# Minibinder design against a putative type IV pili signal transducer

The target is a putative type IV pili signal transducer (CheW domain) from Pseudomonadota.

Target sequence: MASRGFVELLRIADMARSRKSGSRGGQKFDWQGIVFEIGGQRLVAPMGQVAEVLSMPEYTSVPLVKPWMLGIANIRGRLLPLTDLSRFLQVPSRLSQMSQCKVMVIDHNNVFSGLLVDQVLGIEQFTQDQYRPEAMEPNSPFAPYNHGKFFKDEQDWYVFMPSLLTQDLQYTDAAI

Starting binder: SPISFPDFAELFSTQAVKFVREEGPNYSKKELRGMFQKIFDIIKEYFSKEEIQSLRNFVERILN

In silico complex, binder last:
């Protein structure tokens, strides 16, 4: 029996055929990301991984969970677990009050989760020629969730992928 | 429409982490590298050397 995980990697690899051999250098695209700040770091998340951005909602604390698991909010009848992302990553919060945070809602691949961030700055567009493969430093708390960057407007826009966070066992194991 | 490298990298890296975590204990590191090399051999016609190298670097990070 072939590995199901490896078969899925092969399926993803096959998607590259949409680029047709020899056309890579002439292709343009728009890539959109949501720009946010956490712990003094500016990052950009793929637009397709963030369902919406909320102001800090009312929530109910949950006992016997990790310190970064704040509780549960009711968002239009759906229960949204809220993660204090700065505490999870062990980076300092730049805000004096939690009420000033924004929540990035992740709603895909059967994951419904809210990530508290210090600020959401808006949407930014990039082209393929702006992509740079250089990752964040390995010791950065963001490095496990980073895949490259864009260089635009004389600055680096490091990519933060929520899908890598929501698969991290440290993240998914919120119980004490 | 044609997939961009950042979108491909998102899908690839998400699944690579899942594969290594859930099934990786069934394989040696040498076997895992060989399996990922098969993926790189398939996609090398469609992405630049620099793009492929970034995926290799990511795989080495998660296998380390």
């Amino acid at each position: 029996m072939a590995s199901r995980g490896f078969v899925e990697l092969l399926r993803i690899a096959d998607m590259a055929r949409s680029r047709k051999s020899g056309s890579r250098g002439g292709q343009k695209f728009d890539w959109q990301g949501i720009v946010f700040e956490i712990g003094g770091q500016r990052l950009v998340a793929p637009m397709g991984q963030v369902a919406e951005v909320l102001s800090m909602p009312e929530y109910t604390s949950v006992p016997l969970v990790k310190p970064w698991m704040l509780g549960i909010a009711n968002i239009r009848g759906r229960l949204l677990p809220l993660t204090d992302l700065s505490r999870f990553l062990q980076v300092p919060s730049r805000l004096s009050q939690m009420s000033q945070c924004k929540v990035m809602v992740i709603d895909h691949n059967n994951v419904f989760s809210g990530l508290l961030v210090d600020q959401v700055l808006g949407i930014e567009q990039f082209t393929q020629d702006q992509y740079r493969p250089e990752a964040m430093e390995p010791n950065s708390p963001f490095a496990p969730y980073n895949h490259g960057k864009f260089f635009k407007d004389e600055q680096d826009w490091y990519v933060f992928m929520p899908s890598l966070l929501t698969q991290d066992l440290q993240y998914t194991d919120a119980a004490i | 429409s044609p997939i961009s490298f950042p979108d491909f990298a998102e899908l690839f890296s998400t699944q690579a982490v899942k594969f290594v975590r859930e099934e990786g204990p069934n394989y040696s590191k040498k076997e895992l590298r060989g399996m990922f090399q098969k993926i790189f051999d398939i996609i090398k016609e469609y992405f630049s050397k620099e793009e492929i190298q970034s995926l290799r670097n990511f795989v080495e990070r998660i296998l380390n």

Every structure and binding change described here comes from a computational model judging predicted interfaces, not from measurement.

## Contacts with the target's N-terminal stretch

The first mutant combines E23S, Y46V and L55F, one in each binder helix, and is a poorer predicted binder than the starting design. In the parent, binder E23 hydrogen bonds to target S3 and the backbone of G5, Y46 lies across target A16, R17 and R19 to S21, and L55 only grazes target H147. Serine and valine may be too short to keep those contacts, but the mutant cannot be placed reliably, and no single mutation can be blamed.

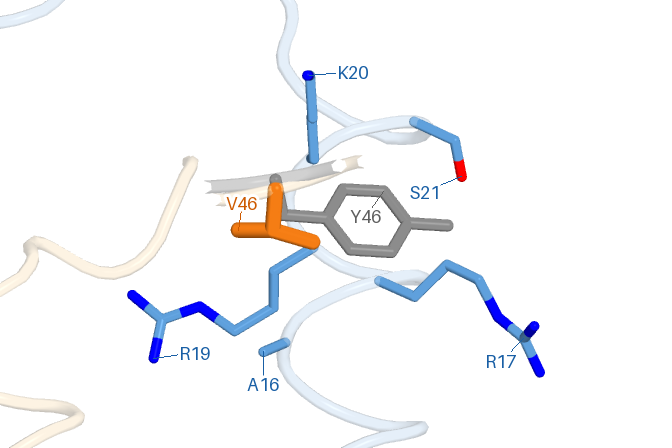
Y46V beside target A16, R17, R19, K20 and S21, with the old side chain gray, the new one orange and target residues blue. In every panel, a dashed line is a polar contact in that particular model; the text goes by what most predictions agree on, which may be fewer bonds.

With F5I and F19N in helix 1 and Y46L in helix 2, computed binding goes down sharply. The parent's F5 rests against target Y131, and its F19 covers target G5, F6 and L9. Three aromatic rings go at once, one replaced by a polar amide facing a nonpolar patch. Any of these could contribute, and the mutant's position is uncertain.

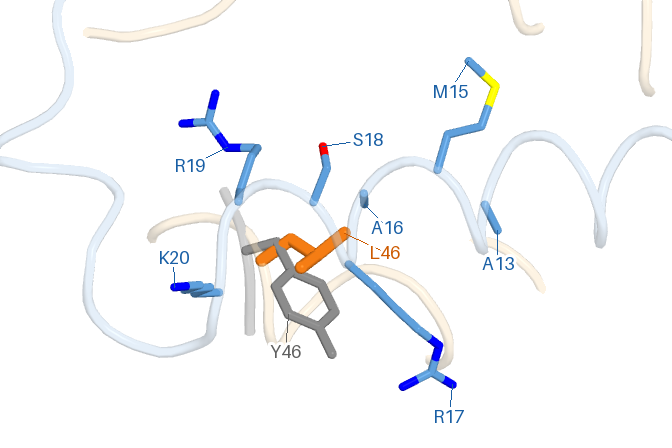
Y46L near target A16, R17, R19 and K20, with the mutant laid onto the parent's pose.

## Helix 3 and the binder's N-terminal loop

E50Q, in helix 3, leaves computed binding about the same. The binder's glutamate brushes target P133, and glutamine sits more fully against it. The charge appears to matter little here, and the parent is kept.

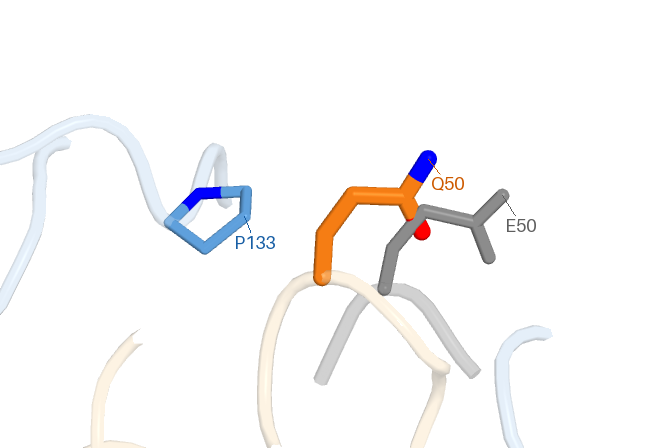
E50Q next to target P133.

I3T, in the binder's N-terminal loop, is expected to hurt. I3 lies against target M15 and R19 while its backbone hydrogen bonds to target S18 and R19. Threonine keeps the branched shape but adds a hydroxyl, which may suit those aliphatic side-chain surfaces poorly. The model finds no dependable arrangement to confirm this.

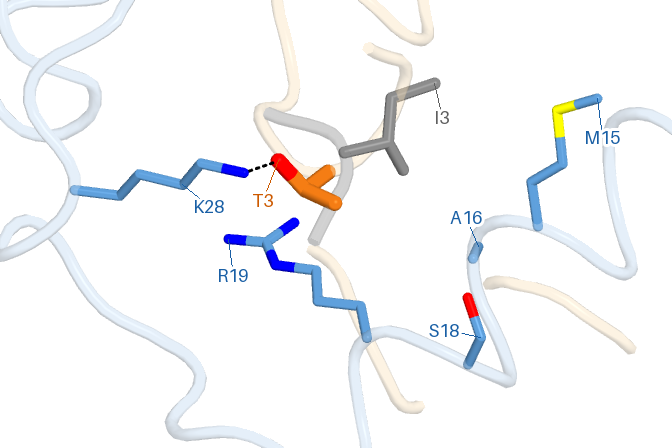
I3T among target M15, A16, S18 and R19.

## Along helix 1

S13E is a much better predicted binder and becomes the parent. The binder's serine scarcely reaches target H147, M161 and L164, whereas glutamate hydrogen bonds to H147 and lies against both it and L164. Nearby, binder F5 gains contact with target H147 and binder P6 with target V159 and M161, though binder R21 leaves target L169. The longer side chain probably fills a gap and brings an acceptor within reach of the histidine.

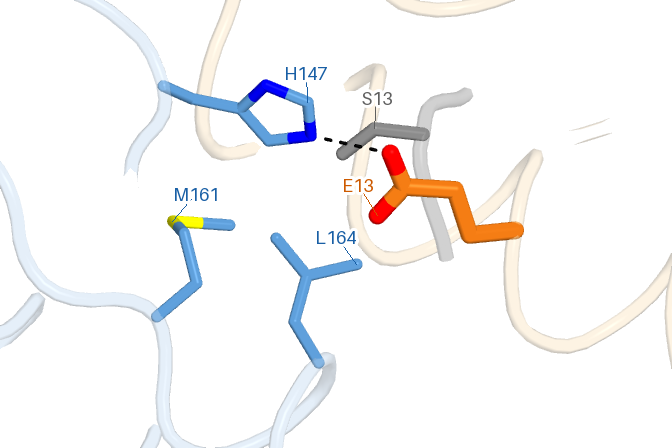
S13E with target H147, M161 and L164.

F8L is computed to be strongly unfavorable. Binder F8 sits on I12 and A13 of the target's N-terminal helix. Leucine is also hydrophobic, so the likely loss is the ring's size and flat surface, although the mutant has no trustworthy pose to inspect.

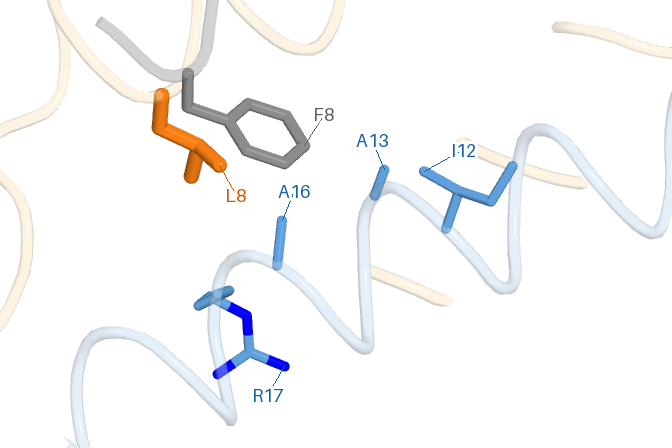
F8L facing target I12, A13, A16 and R17.

The triple mutant D7Q, F12N and Q15Y is far inferior by the score. In the parent, D7 hydrogen bonds to target W31, F12 touches target L9, and Q15 hydrogen bonds to the target's G5 backbone while lying along E8, L9 and I12. The mutations remove a charge, put an amide against a leucine and add a bulky ring to a close contact. Their effects cannot be separated, and the complex is not confidently predicted.

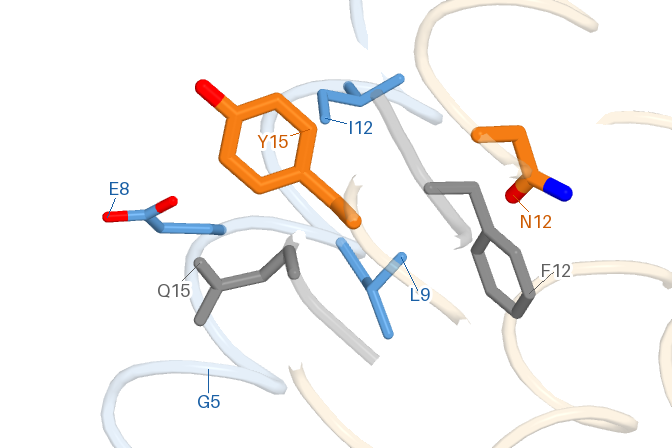
Q15Y and F12N near target G5, E8, L9 and I12.

L11F also sends computed binding steeply down. Binder L11 fits against target I12 and M15, and a larger, stiffer ring may crowd them, though the mutant's placement is unresolved. Taken with F8L, this suggests that the target helix selects for shape as well as hydrophobicity.

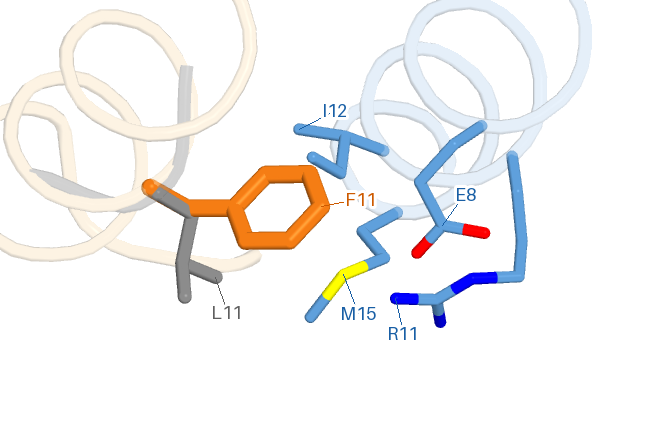
L11F near target E8, R11, I12 and M15, with the mutant laid onto the parent's pose.

E10K is a much poorer predicted binder. Binder E10 hydrogen bonds to target Q49, while lysine holds no lasting contact with the target. The binder shifts: its F5 and P6 lose target Y131, its F5 also loses target H147, and its I42 picks up target A13. Swapping an acceptor for a positively charged donor probably removes a link that helps seat helix 1.

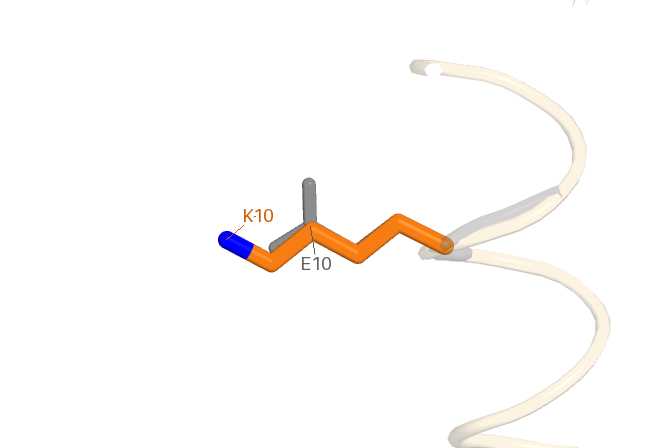
E10K, with the old binder laid onto the new pose and no target residue close enough to draw.

## The loop and the flanks of the interface

Together, I3V, F19M and E50Q are expected to help, and this mutant becomes the parent. Binder V3 keeps the backbone hydrogen bonds to target S18 and R19 and the side-chain contact with R19, but gives up target M15. Binder M19 covers target G5, F6 and L9 as phenylalanine does, and Q50 meets target P133. Elsewhere, binder T14 gains a hydrogen bond to target Q167 and Y27 reaches target S3, while Y46 loses its hydrogen bond to target R17.

E50Q alone is neutral in an earlier parent, but the gain cannot be assigned to any one mutation. Valine is about the size of threonine, so the I3T penalty more likely reflects polarity than shortening.

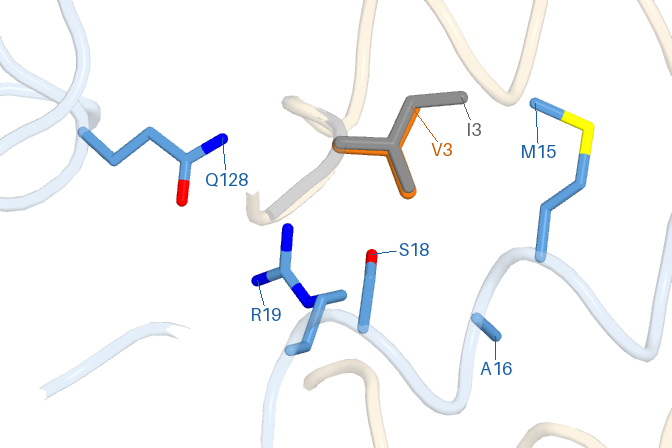
I3V beside target M15, A16, S18 and R19.

Combining S1V, at the binder's N-terminus, with E10H and E13H in helix 1 is computed to be very unfavorable. The parent's S1 hardly meets the target, but E10 now hydrogen bonds to target Q49 and H108, and E13 to target H147. Losing both carboxylates is the likeliest cause, in line with the single mutations at these positions. Nothing isolates it, however, and no reliable pose emerges.

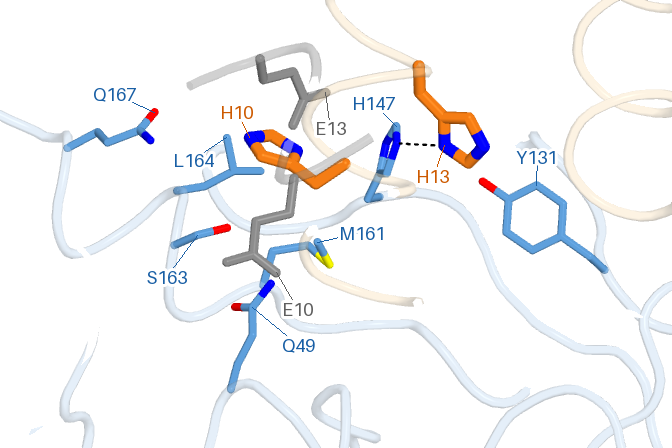
E10H and E13H near target Q49, H147, M161 and L164.

S54M, in helix 3, is superior by the score and is carried forward. The binder's serine hydrogen bonds to target H147; methionine trades that bond for contact with target P133, A135 and H147. A long, flexible nonpolar side chain appears to gain more from covering this surface than the hydroxyl gains from its bond.

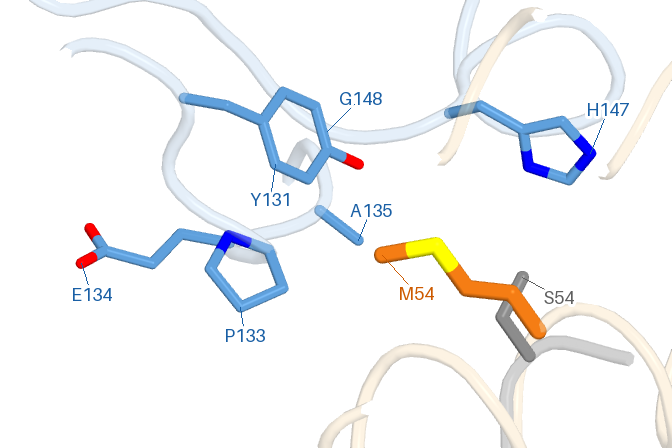
S54M against target P133, A135 and H147.

## Aromatic contacts with the target

With Y46Q, in helix 2, computed binding drops a long way. Tyrosine spans target A16, R17, R19 and K20, and its backbone hydrogen bonds to R19. Glutamine keeps only A16 and R17. Binder F8 gains target A16, but binder V3 loses its bond to target S18 and its side-chain contact with R19, and binder Q15 loses its bond to target G5. The ring seems to support the long arginine and lysine side chains and steady the surrounding interface. The earlier valine and leucine mutants fit this reading, though both carry other mutations.

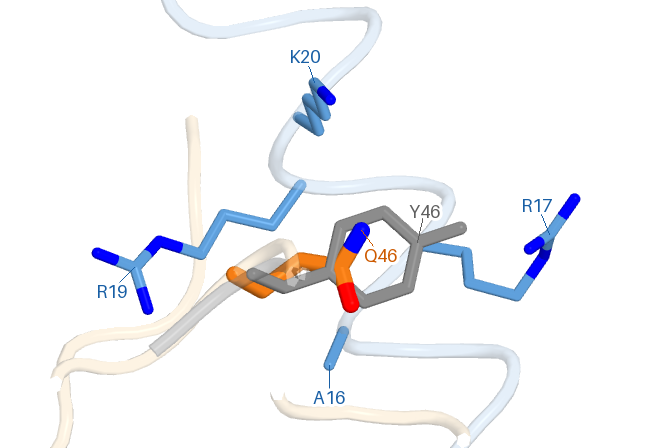
Y46Q with target A16, R17, R19 and K20.

F5W, at the start of helix 1, is expected to hurt considerably. Tryptophan keeps the binder's contacts with target Y131 and H147 and even adds a hydrogen bond to Y131. The contacts do not explain the loss; the larger ring may simply fit poorly.

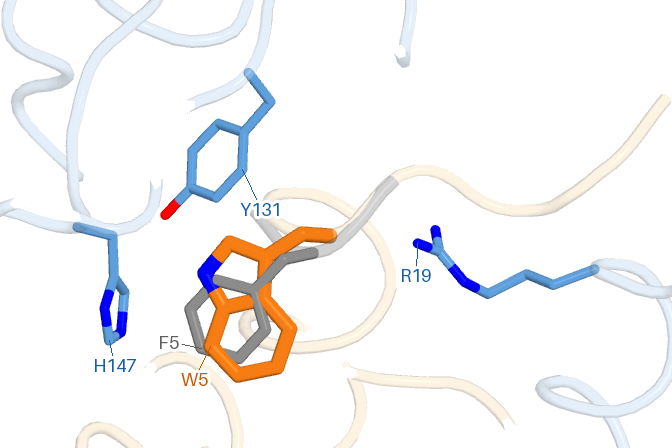
F5W near target R19, Y131 and H147.

## The rim of the interface

T14V, in helix 1, is about level with the parent by the score and is not kept. Binder T14 hydrogen bonds to target N109 in this parent, and the similarly shaped valine touches N109 without that bond. The hydroxyl appears dispensable.

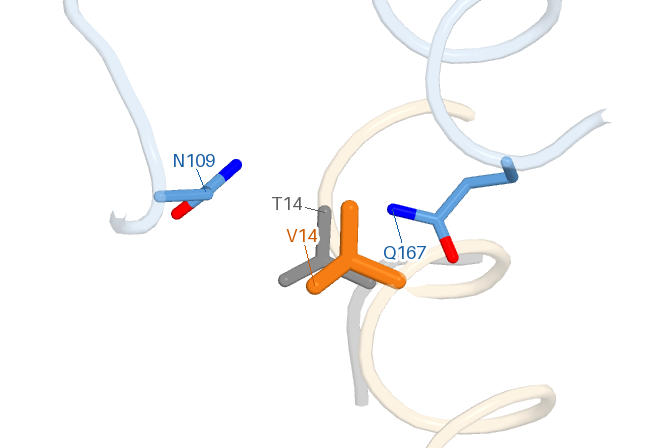
T14V near target N109 and Q167.

S1T makes no real difference to computed binding, so the parent stays. Either residue at the binder's tip only skims target S18, leaving an added methyl group little to do.

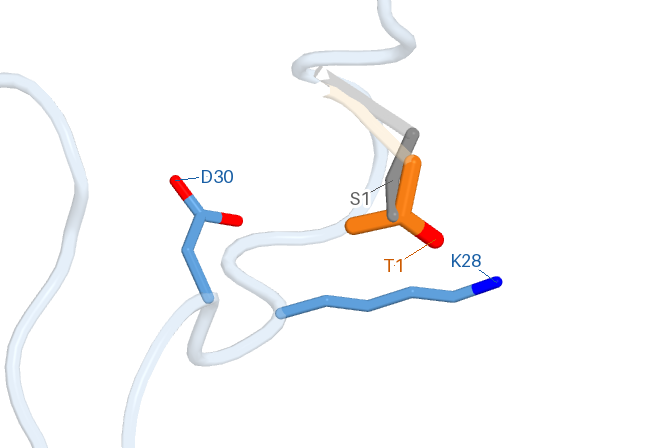
S1T near target K28 and D30.

I42Y, in helix 2, is a poorer predicted binder. The binder's isoleucine lightly touches target L10 and A13, while tyrosine presses on target A13 and D14 and hydrogen bonds to D14. These added contacts do not account for the decline, though accommodating the ring or stripping water from the aspartate could carry a cost.

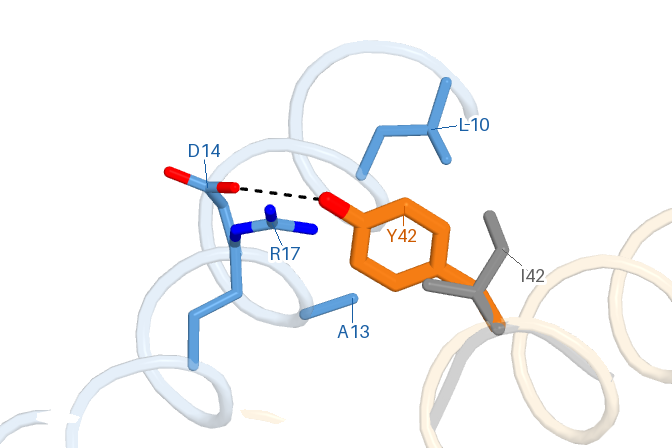
I42Y beside target L10, A13, D14 and R17.

## What the target wants from a binder

The best design carries I3V, S13E, F19M, E50Q and S54M. It is a far better predicted binder than the start, with a confidently modelled interface.

Final binder: SPVSFPDFAELFETQAVKMVREEGPNYSKKELRGMFQKIFDIIKEYFSKQEIQMLRNFVERILN

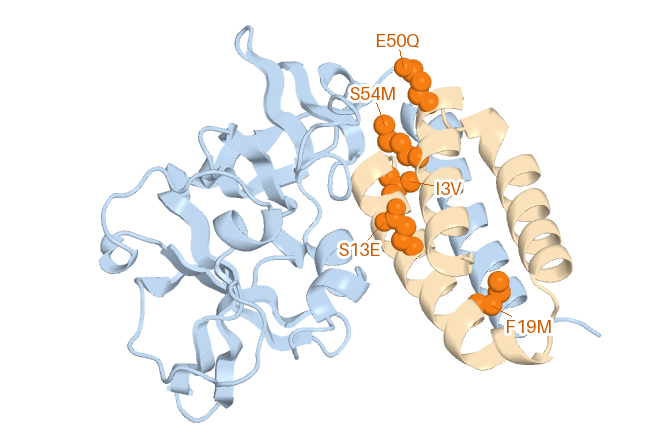
The whole final complex, with the target pale blue, the binder pale orange and side chains that differ from the start as orange spheres.

The predictions favor closely fitted nonpolar cover for the target's N-terminal helix: binder F8 and L11 around target I12, and binder Y46 across target A16 to K20. Binder F12, M19 and I39 also cover target L9, though none is tested alone. Binder position 3 suits a branched nonpolar residue, with its backbone bonded to target S18 and R19.

On the target's other surface, the predictions favor glutamates at binder positions 10 and 13, reaching target Q49, H108 and H147. They also favor phenylalanine at position 5 against target Y131 and methionine at position 54 over target P133 and A135. Binder positions 1, 14 and 50 tolerate the conservative mutations tried.

The changes to avoid, by these predictions, are a positive charge at binder position 10, a polar side chain at 3, loss of the ring at 8 or 46, and extra bulk at 5, 11 or 42. An added hydrogen bond does not by itself improve computed binding here; the fit of the whole side chain appears to matter more.